The binder covered a mostly helical surface of the putative aliphatic sulfonates-binding protein, where alanines, prolines, leucines and a phenylalanine form a nonpolar patch, bordered by a glutamate and by loops carrying lysine and arginine.

Target sequence: MQRLRLGAALLALLALAQSALADPAALRIGYQKGSASLVLAKEHGLLEQRFPATRVQWIEFPAGPQMLEALNVGSLDVGSTGDIPPIFAQAAGADLLYVGAEPPKPQAEVILVPEGSPIRSVAELKGRKVAFQKGSSAHNLLLRALKAAGLSMADIQPLFLTPADARAAFEQGSVDAWAIWDPYYSAMELEGHARLLANGEGLGLSGPFYLAARGYAEADPAFVQQVLGVISEAEALTRSDRDGSIALLAKFMGLPPAVIERSFQHRPASPIGPVTDDIAAAQQRTADLFLESRLLPKRVDVGSAVWRP

Starting binder, a 64-residue miniprotein: MYYPNDFRMMMEIKAEYGTSPSKKEMEEIIKKYSKKHGISEEELKEMLEMFSFFFGLDFDFDEE

Modelled complex:
Amino acid sequence: MQRLRLGAALLALLALAQSALADPAALRIGYQKGSASLVLAKEHGLLEQRFPATRVQWIEFPAGPQMLEALNVGSLDVGSTGDIPPIFAQAAGADLLYVGAEPPKPQAEVILVPEGSPIRSVAELKGRKVAFQKGSSAHNLLLRALKAAGLSMADIQPLFLTPADARAAFEQGSVDAWAIWDPYYSAMELEGHARLLANGEGLGLSGPFYLAARGYAEADPAFVQQVLGVISEAEALTRSDRDGSIALLAKFMGLPPAVIERSFQHRPASPIGPVTDDIAAAQQRTADLFLESRLLPKRVDVGSAVWRP
Amino acid sequence: MYYPNDFRMMMEIKAEYGTSPSKKEMEEIIKKYSKKHGISEEELKEMLEMFSFFFGLDFDFDEE
Repeated sequence: MQRLRLGAALLALLALAQSALADPAALRIGYQKGSASLVLAKEHGLLEQRFPATRVQWIEFPAGPQMLEALNVGSLDVGSTGDIPPIFAQAAGADLLYVGAEPPKPQAEVILVPEGSPIRSVAELKGRKVAFQKGSSAHNLLLRALKAAGLSMADIQPLFLTPADARAAFEQGSVDAWAIWDPYYSAMELEGHARLLANGEGLGLSGPFYLAARGYAEADPAFVQQVLGVISEAEALTRSDRDGSIALLAKFMGLPPAVIERSFQHRPASPIGPVTDDIAAAQQRTADLFLESRLLPKRVDVGSAVWRP
Repeated sequence: MYYPNDFRMMMEIKAEYGTSPSKKEMEEIIKKYSKKHGISEEELKEMLEMFSFFFGLDFDFDEE
């Protein structure tokens, strides 16, 4: 009887220990159609293979703001965005954590002019029609590029267009310049429709970022770190299985393989790392620029939202 | 005591009025939430405009 009770107590302690070490029952992870690492992780089932006891649900979002909306209301656990959406989510009172960052990809953030355009510098954008998506990384790029050239948004004619509408306007000659990112950049470059005016080099850009619901990240920090590790392994496939990755992404995005290959040249693969003090400072400078430009209604403290597990 | 934050306000507007409120609906929104938050109508208009792109809202403050 004592040996039976001792054995039952040991089994109960082992069950409690295994329960405390068990992966979460569910992971709802958001991605955008153009997120190469997340699409590769999704299409290869890498999270499902690594975490067989976790129900992984992939949720596609059209843009970062919708993803962070879902994250804040508890419909999503982990997501990824560019630099601007988290700043606005935080300003609106969202309870999100920056759980990871990739090194910036400054060659993939561009200002384009039509192939035959006489415009040769950012300073020559003064008085010109410039298309971009409001509140995007392209918006931030344009602000910083204008500032570096001694200009502000007041010196140009901004046209707030989606990437699809901006592409149509640009191809028709209805706008003088277009601030955009890959794969739109690579497509326009390869079609011979556009010339590079400027990119993000030297502008101190940050992102992309990985975000989590605070409660989710705090409940199991090791699991969230492992999820980011699997996404990093997926991104490494763009080197170790380059042709397979190009083919898969081309099919998924509905783009020619050459466009995907060109976009990889602008975006070298890199693992997801912690949001370092330097990355947080770069993100804070972006938030402050949007505030002083009267684009952000409230000051945010980016550091207060940085995950320190 | 329970006070809505800006995120909650924007979500309430979206749920009640959709993504593209009419001009008359915008007038209703401004009066309602200006009183609710205790801020001027002008300050609220500016805040709504700055947040509109994030929440996928198309606010029309201009005369036709």

All structures and effects described here came from a structural model, so they are plausible predictions that no experiment has checked.

The binder met this surface with helices 1 and 3. Each design was made from the parent sequence, meaning the best one up to that point.

The first design carried Phe55→Tyr in helix 3, where the phenylalanine had rested on the target's Ala92. The mutation was expected to weaken the complex greatly. The binder could no longer be placed with confidence, perhaps because the added hydroxyl was hard to accommodate against a nonpolar surface.

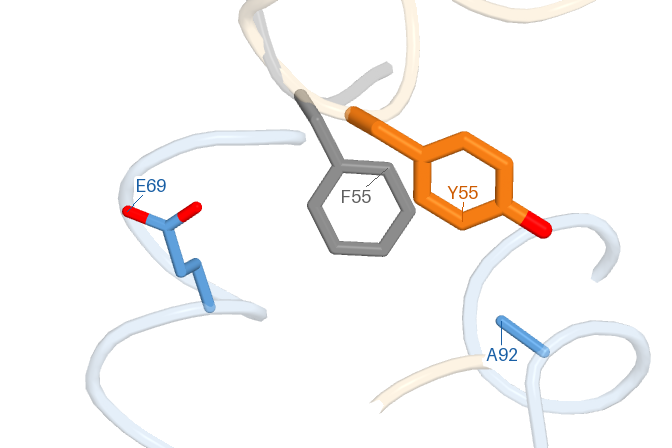
Phe55→Tyr laid onto the parent's pose, with the old side chain gray, the new one orange, and target Glu69 and Ala92 blue. Here and below, any dashes link polar atoms that lie close in one sampled model; some don't hold up in repeat predictions, and the text doesn't count them.

Phe51→Lys + Phe53→Tyr changed two rings on the same helix. Phe51 had covered target Phe88, Ala91, Ala92 and Pro297, while Phe53 lay against target Phe88, Lys134 and Gly135. The predicted outlook for binding was strongly negative, and no reliable pose emerged. Burying a charge at position 51 seemed the likeliest cause, although neither mutation was tried alone.

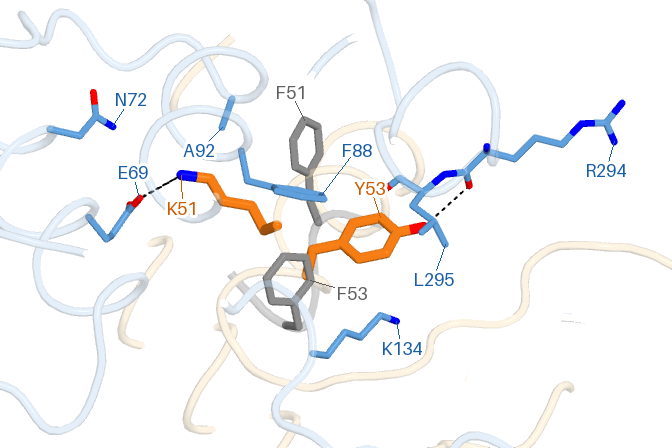
Phe51→Lys + Phe53→Tyr, with target residues including Phe88, Ala92 and Lys134.

Asp6→Lys + Phe7→Tyr + Phe53→Tyr reached into helix 1. Asp6 had touched target Ala92 and formed a salt bridge with target Lys298, and Phe7 had lain across target Glu69, Asn72, Ala92 and Ala94. With these mutations, the modelled binder appeared to bind far less tightly. Its placement became uncertain. A lysine facing the target's Lys298 might have been repelled, but either new hydroxyl could also have contributed.

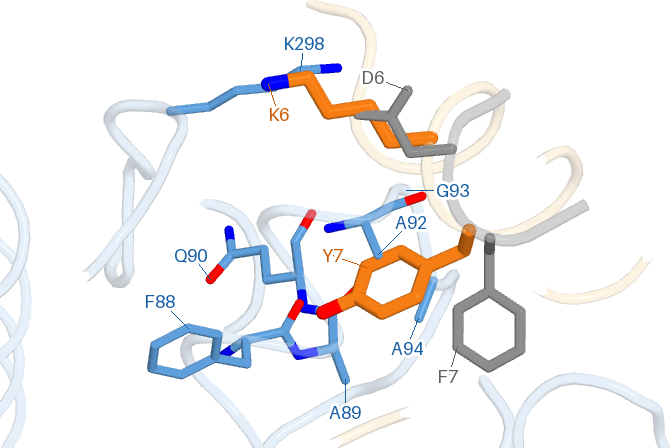
Asp6→Lys + Phe7→Tyr laid onto the parent's pose, near target Ala92, Ala94 and Lys298.

Asp6→Met replaced the same aspartate with a flexible, uncharged side chain. Given this mutation, the model expected improved binding, and the design became the parent sequence. Met6 lost the salt bridge but stayed against target Ala92 and made a backbone hydrogen bond to it, while the binder's Tyr3 settled against target Lys298. Nonpolar packing here was apparently worth more than the charge pair.

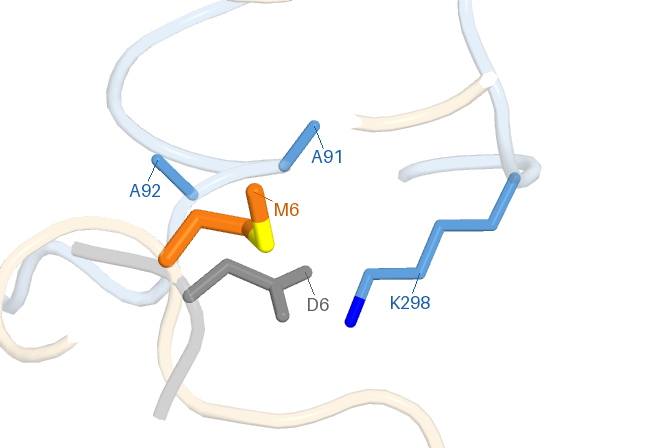
Asp6→Met beside target Ala91, Ala92 and Lys298.

Next came Phe7→Tyr + Phe54→Ile. Phe7 by now also reached target Ala89, and Phe54 sat among target Pro65, Pro85, Phe88 and Ala89. This binder was predicted to bind far less avidly than the parent sequence, and it found no dependable pose. A shorter, branched isoleucine may have filled the ring's space poorly, though the tyrosine could equally have been responsible.

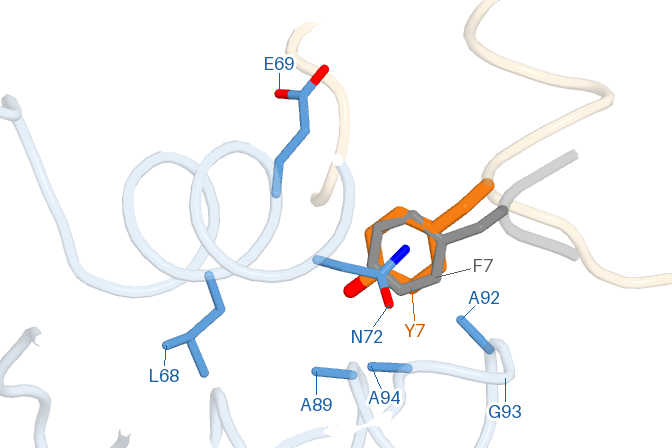
Phe7→Tyr among target Glu69, Asn72, Ala89, Ala92 and Ala94.

Phe7→Tyr + Phe53→Gly paired that tyrosine with removal of the ring lying against target Phe88, Lys134 and Gly135. Under these mutations, computed affinity fell steeply. Tyr7 kept the old packing partners but lost a backbone hydrogen bond to target Ala92. Gly53 made no lasting contact, although the binder's Glu49 gained a backbone hydrogen bond to target Lys134. Glycine probably cost both packing and helix stability, but its share could not be separated from the tyrosine's.

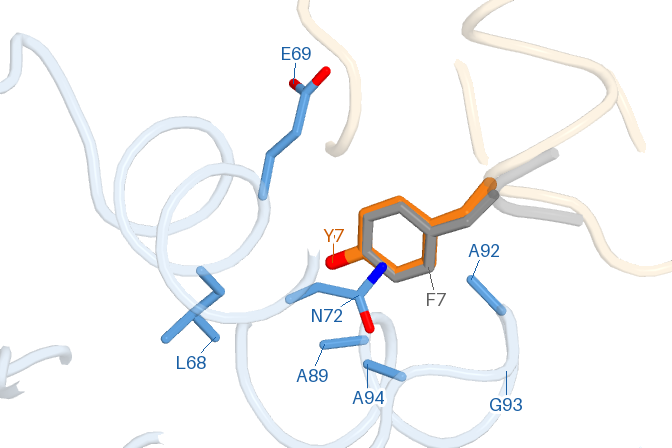
Phe7→Tyr, with target residues including Leu68, Asn72 and Ala92.

Ile30→Val shortened a helix 2 residue that had no regular contact with the target. It was expected to leave the complex about as strong as before, and it was not carried forward. The valine also stayed clear of the target, so the missing methyl group presumably mattered little.

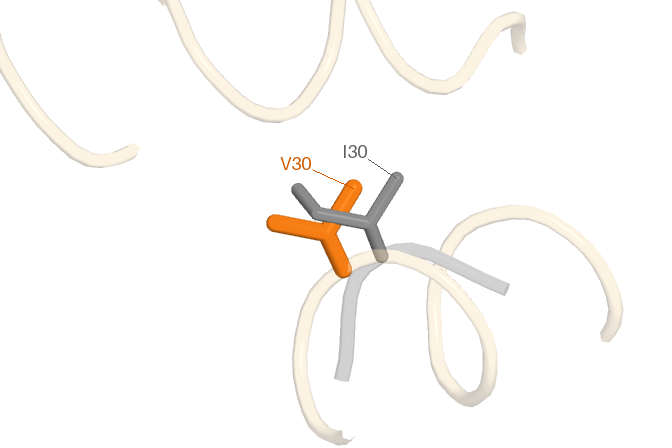
Ile30→Val, with no target residue near enough to draw.

Tyr3→Val + Arg8→Pro + Met50→Ile altered three separate places. Tyr3, in a loop, had touched target Pro297 and Lys298; Arg8, in helix 1, had no steady partner on the target; and Met50, in helix 3, had lain along target Leu295, Leu296 and Pro297. The predicted outlook was strongly positive, and all three joined Met6 in the parent sequence.

Val3 kept the tyrosine's partners, Pro8 stayed off the target, and Ile50 held target Leu296 and Pro297. The binder's Phe7 traded target Ala89 for Gly93 and lost its backbone hydrogen bond, while the binder's Met11 left target Glu69. These contacts did not explain so large a gain. Less flexible residues may have helped hold the binding shape.

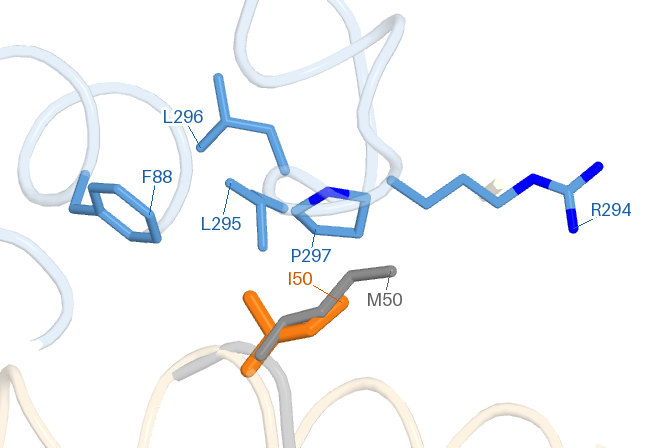
Met50→Ile beside target Phe88 and the loop from Arg294 to Pro297.

Ile50→Phe + Phe53→Ala enlarged the residue on target Leu296 and Pro297 and shrank the one on target Phe88 and Gly135. With this pair, the binder appeared in the model to bind less tightly. Phe50 picked up target Leu295, but Ala53 only grazed target Lys134. Extra bulk at position 50 seemingly could not replace the ring at 53.

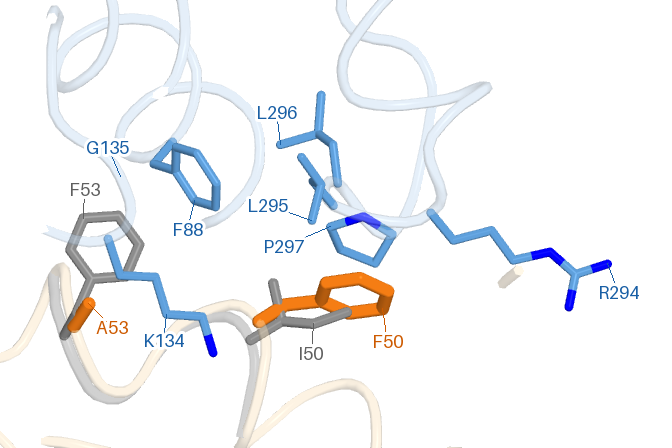
Ile50→Phe + Phe53→Ala, with target residues including Phe88, Lys134, Leu295 and Pro297.

Met6→Tyr + Lys14→Tyr replaced two helix 1 residues, the methionine on target Ala92 and a lysine salt-bridged to target Glu69. Given both, the model expected greatly diminished binding and could not settle on a pose. Loss of the charge pair was a plausible cause, as was crowding at position 6.

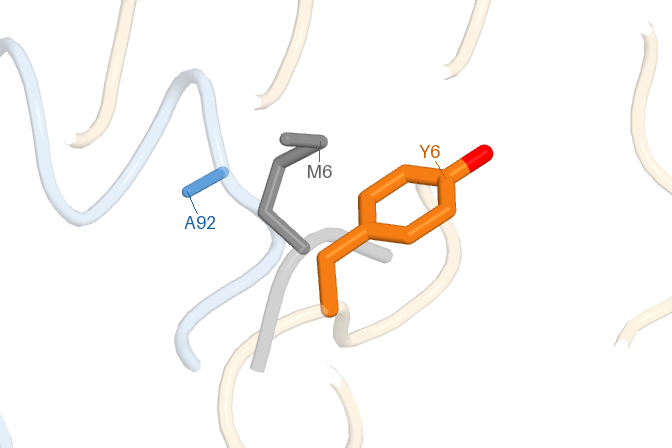
Met6→Tyr beside target Ala92.

In Pro4→Tyr + Met6→Leu + Phe54→Met, the loop proline had just brushed target Ala92, Met6 had rested on it, and Phe54 had sat among target Pro65, Pro85, Phe88 and Ala89. The resulting binder was expected to bind much less avidly than the parent sequence. No trustworthy pose remained. Both designs that replaced Phe54 had thus fared badly, suggesting a need for its ring, though each carried other mutations.

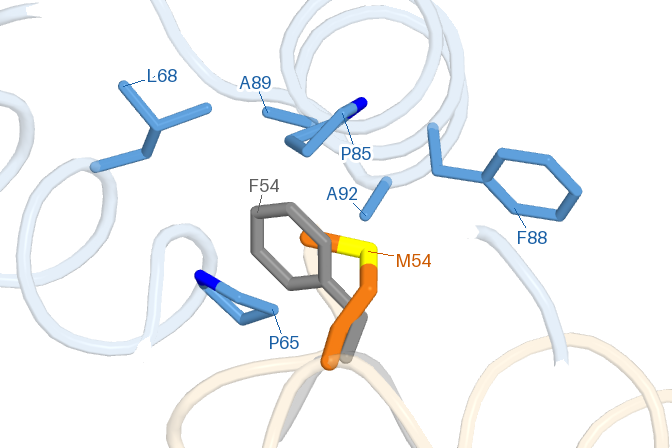
Phe54→Met among target Pro65, Pro85, Phe88 and Ala89.

Phe55→Ser put a small polar residue where the ring now touched target Glu69 and Ala92. Under this mutation, predicted affinity dropped sharply. Ser55 hydrogen-bonded to target Glu69 but left Ala92, and contacts shifted elsewhere, with the binder's Phe54 losing target Pro85 and its Phe53 gaining target Pro65. Taken with the tyrosine result, this suggested that position 55 needed nonpolar bulk without a hydroxyl.

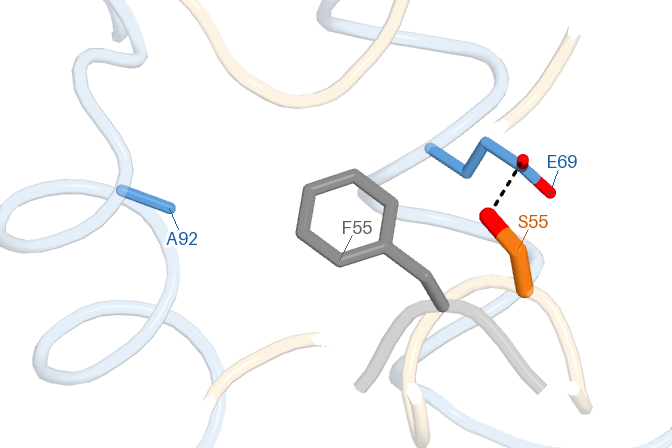
Phe55→Ser beside target Glu69 and Ala92.

Lys14→Met exchanged the partner of target Glu69 for a neutral chain of similar length. It was expected to weaken the complex severely, and the binder's position became uncertain. Because the mutation stood alone, it pointed to the positive charge as the useful feature.

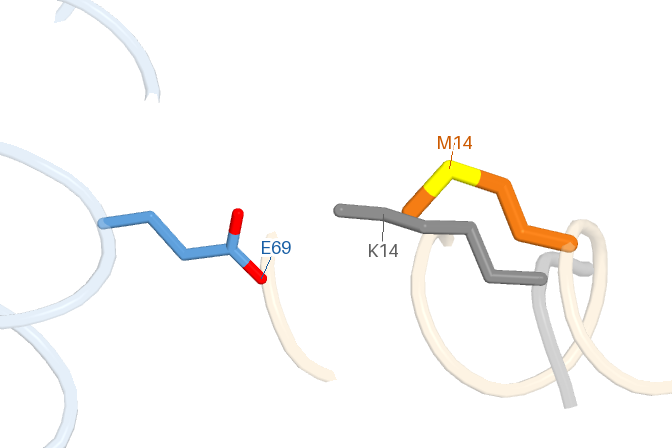
Lys14→Met beside target Glu69.

Lys14→Arg + Glu25→Gln changed the same salt-bridging lysine along with a helix 2 glutamate that had no stable target contact. The computed outlook was positive, and both were kept. Arg14 preserved the bridge to target Glu69, the binder's Met11 gained packing against target Glu69 and Val73, and Gln25 stayed off the interface. Arginine's broader charged group may have suited the glutamate better, although Gln25 could have helped indirectly.

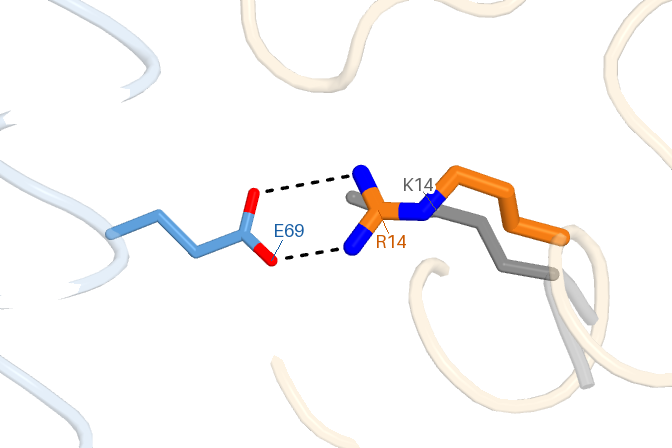
Lys14→Arg beside target Glu69.

That design was the best overall, with a confidently modelled interface and far better predicted binding than the start. It carried Tyr3→Val + Asp6→Met + Arg8→Pro + Lys14→Arg + Glu25→Gln + Met50→Ile.

Final sequence: MYVPNMFPMMMEIRAEYGTSPSKKQMEEIIKKYSKKHGISEEELKEMLEIFSFFFGLDFDFDEE

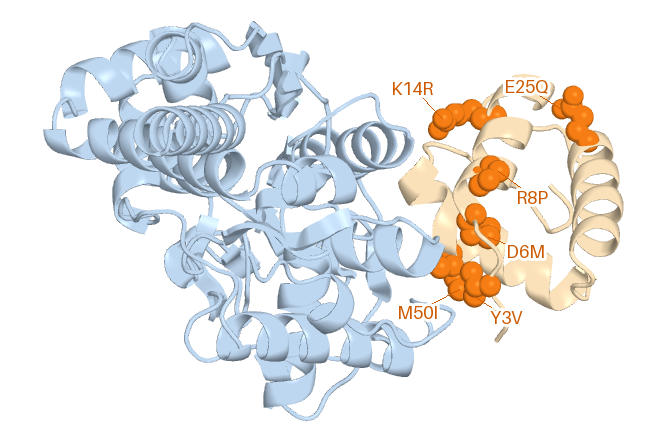
The final complex, with the target pale blue, the binder pale orange, and side chains that differ from the start as orange spheres.

For this target, the predictions favored a core of binder phenylalanines at positions 7, 51, 53, 54 and 55, spread over the patch around target Phe88 and Ala92. The evidence was most direct for Phe55, the only one mutated alone. Around that core they favored methionine over aspartate at position 6 and a positive side chain at 14 facing target Glu69. Val3 and Ile50, both against target Pro297, were favored as a set with Pro8, while the salt bridge from binder Glu46 to target Arg294 went untested. The changes to avoid were adding hydroxyls or charge to the aromatic core, replacing its rings with smaller side chains, and neutralizing position 14.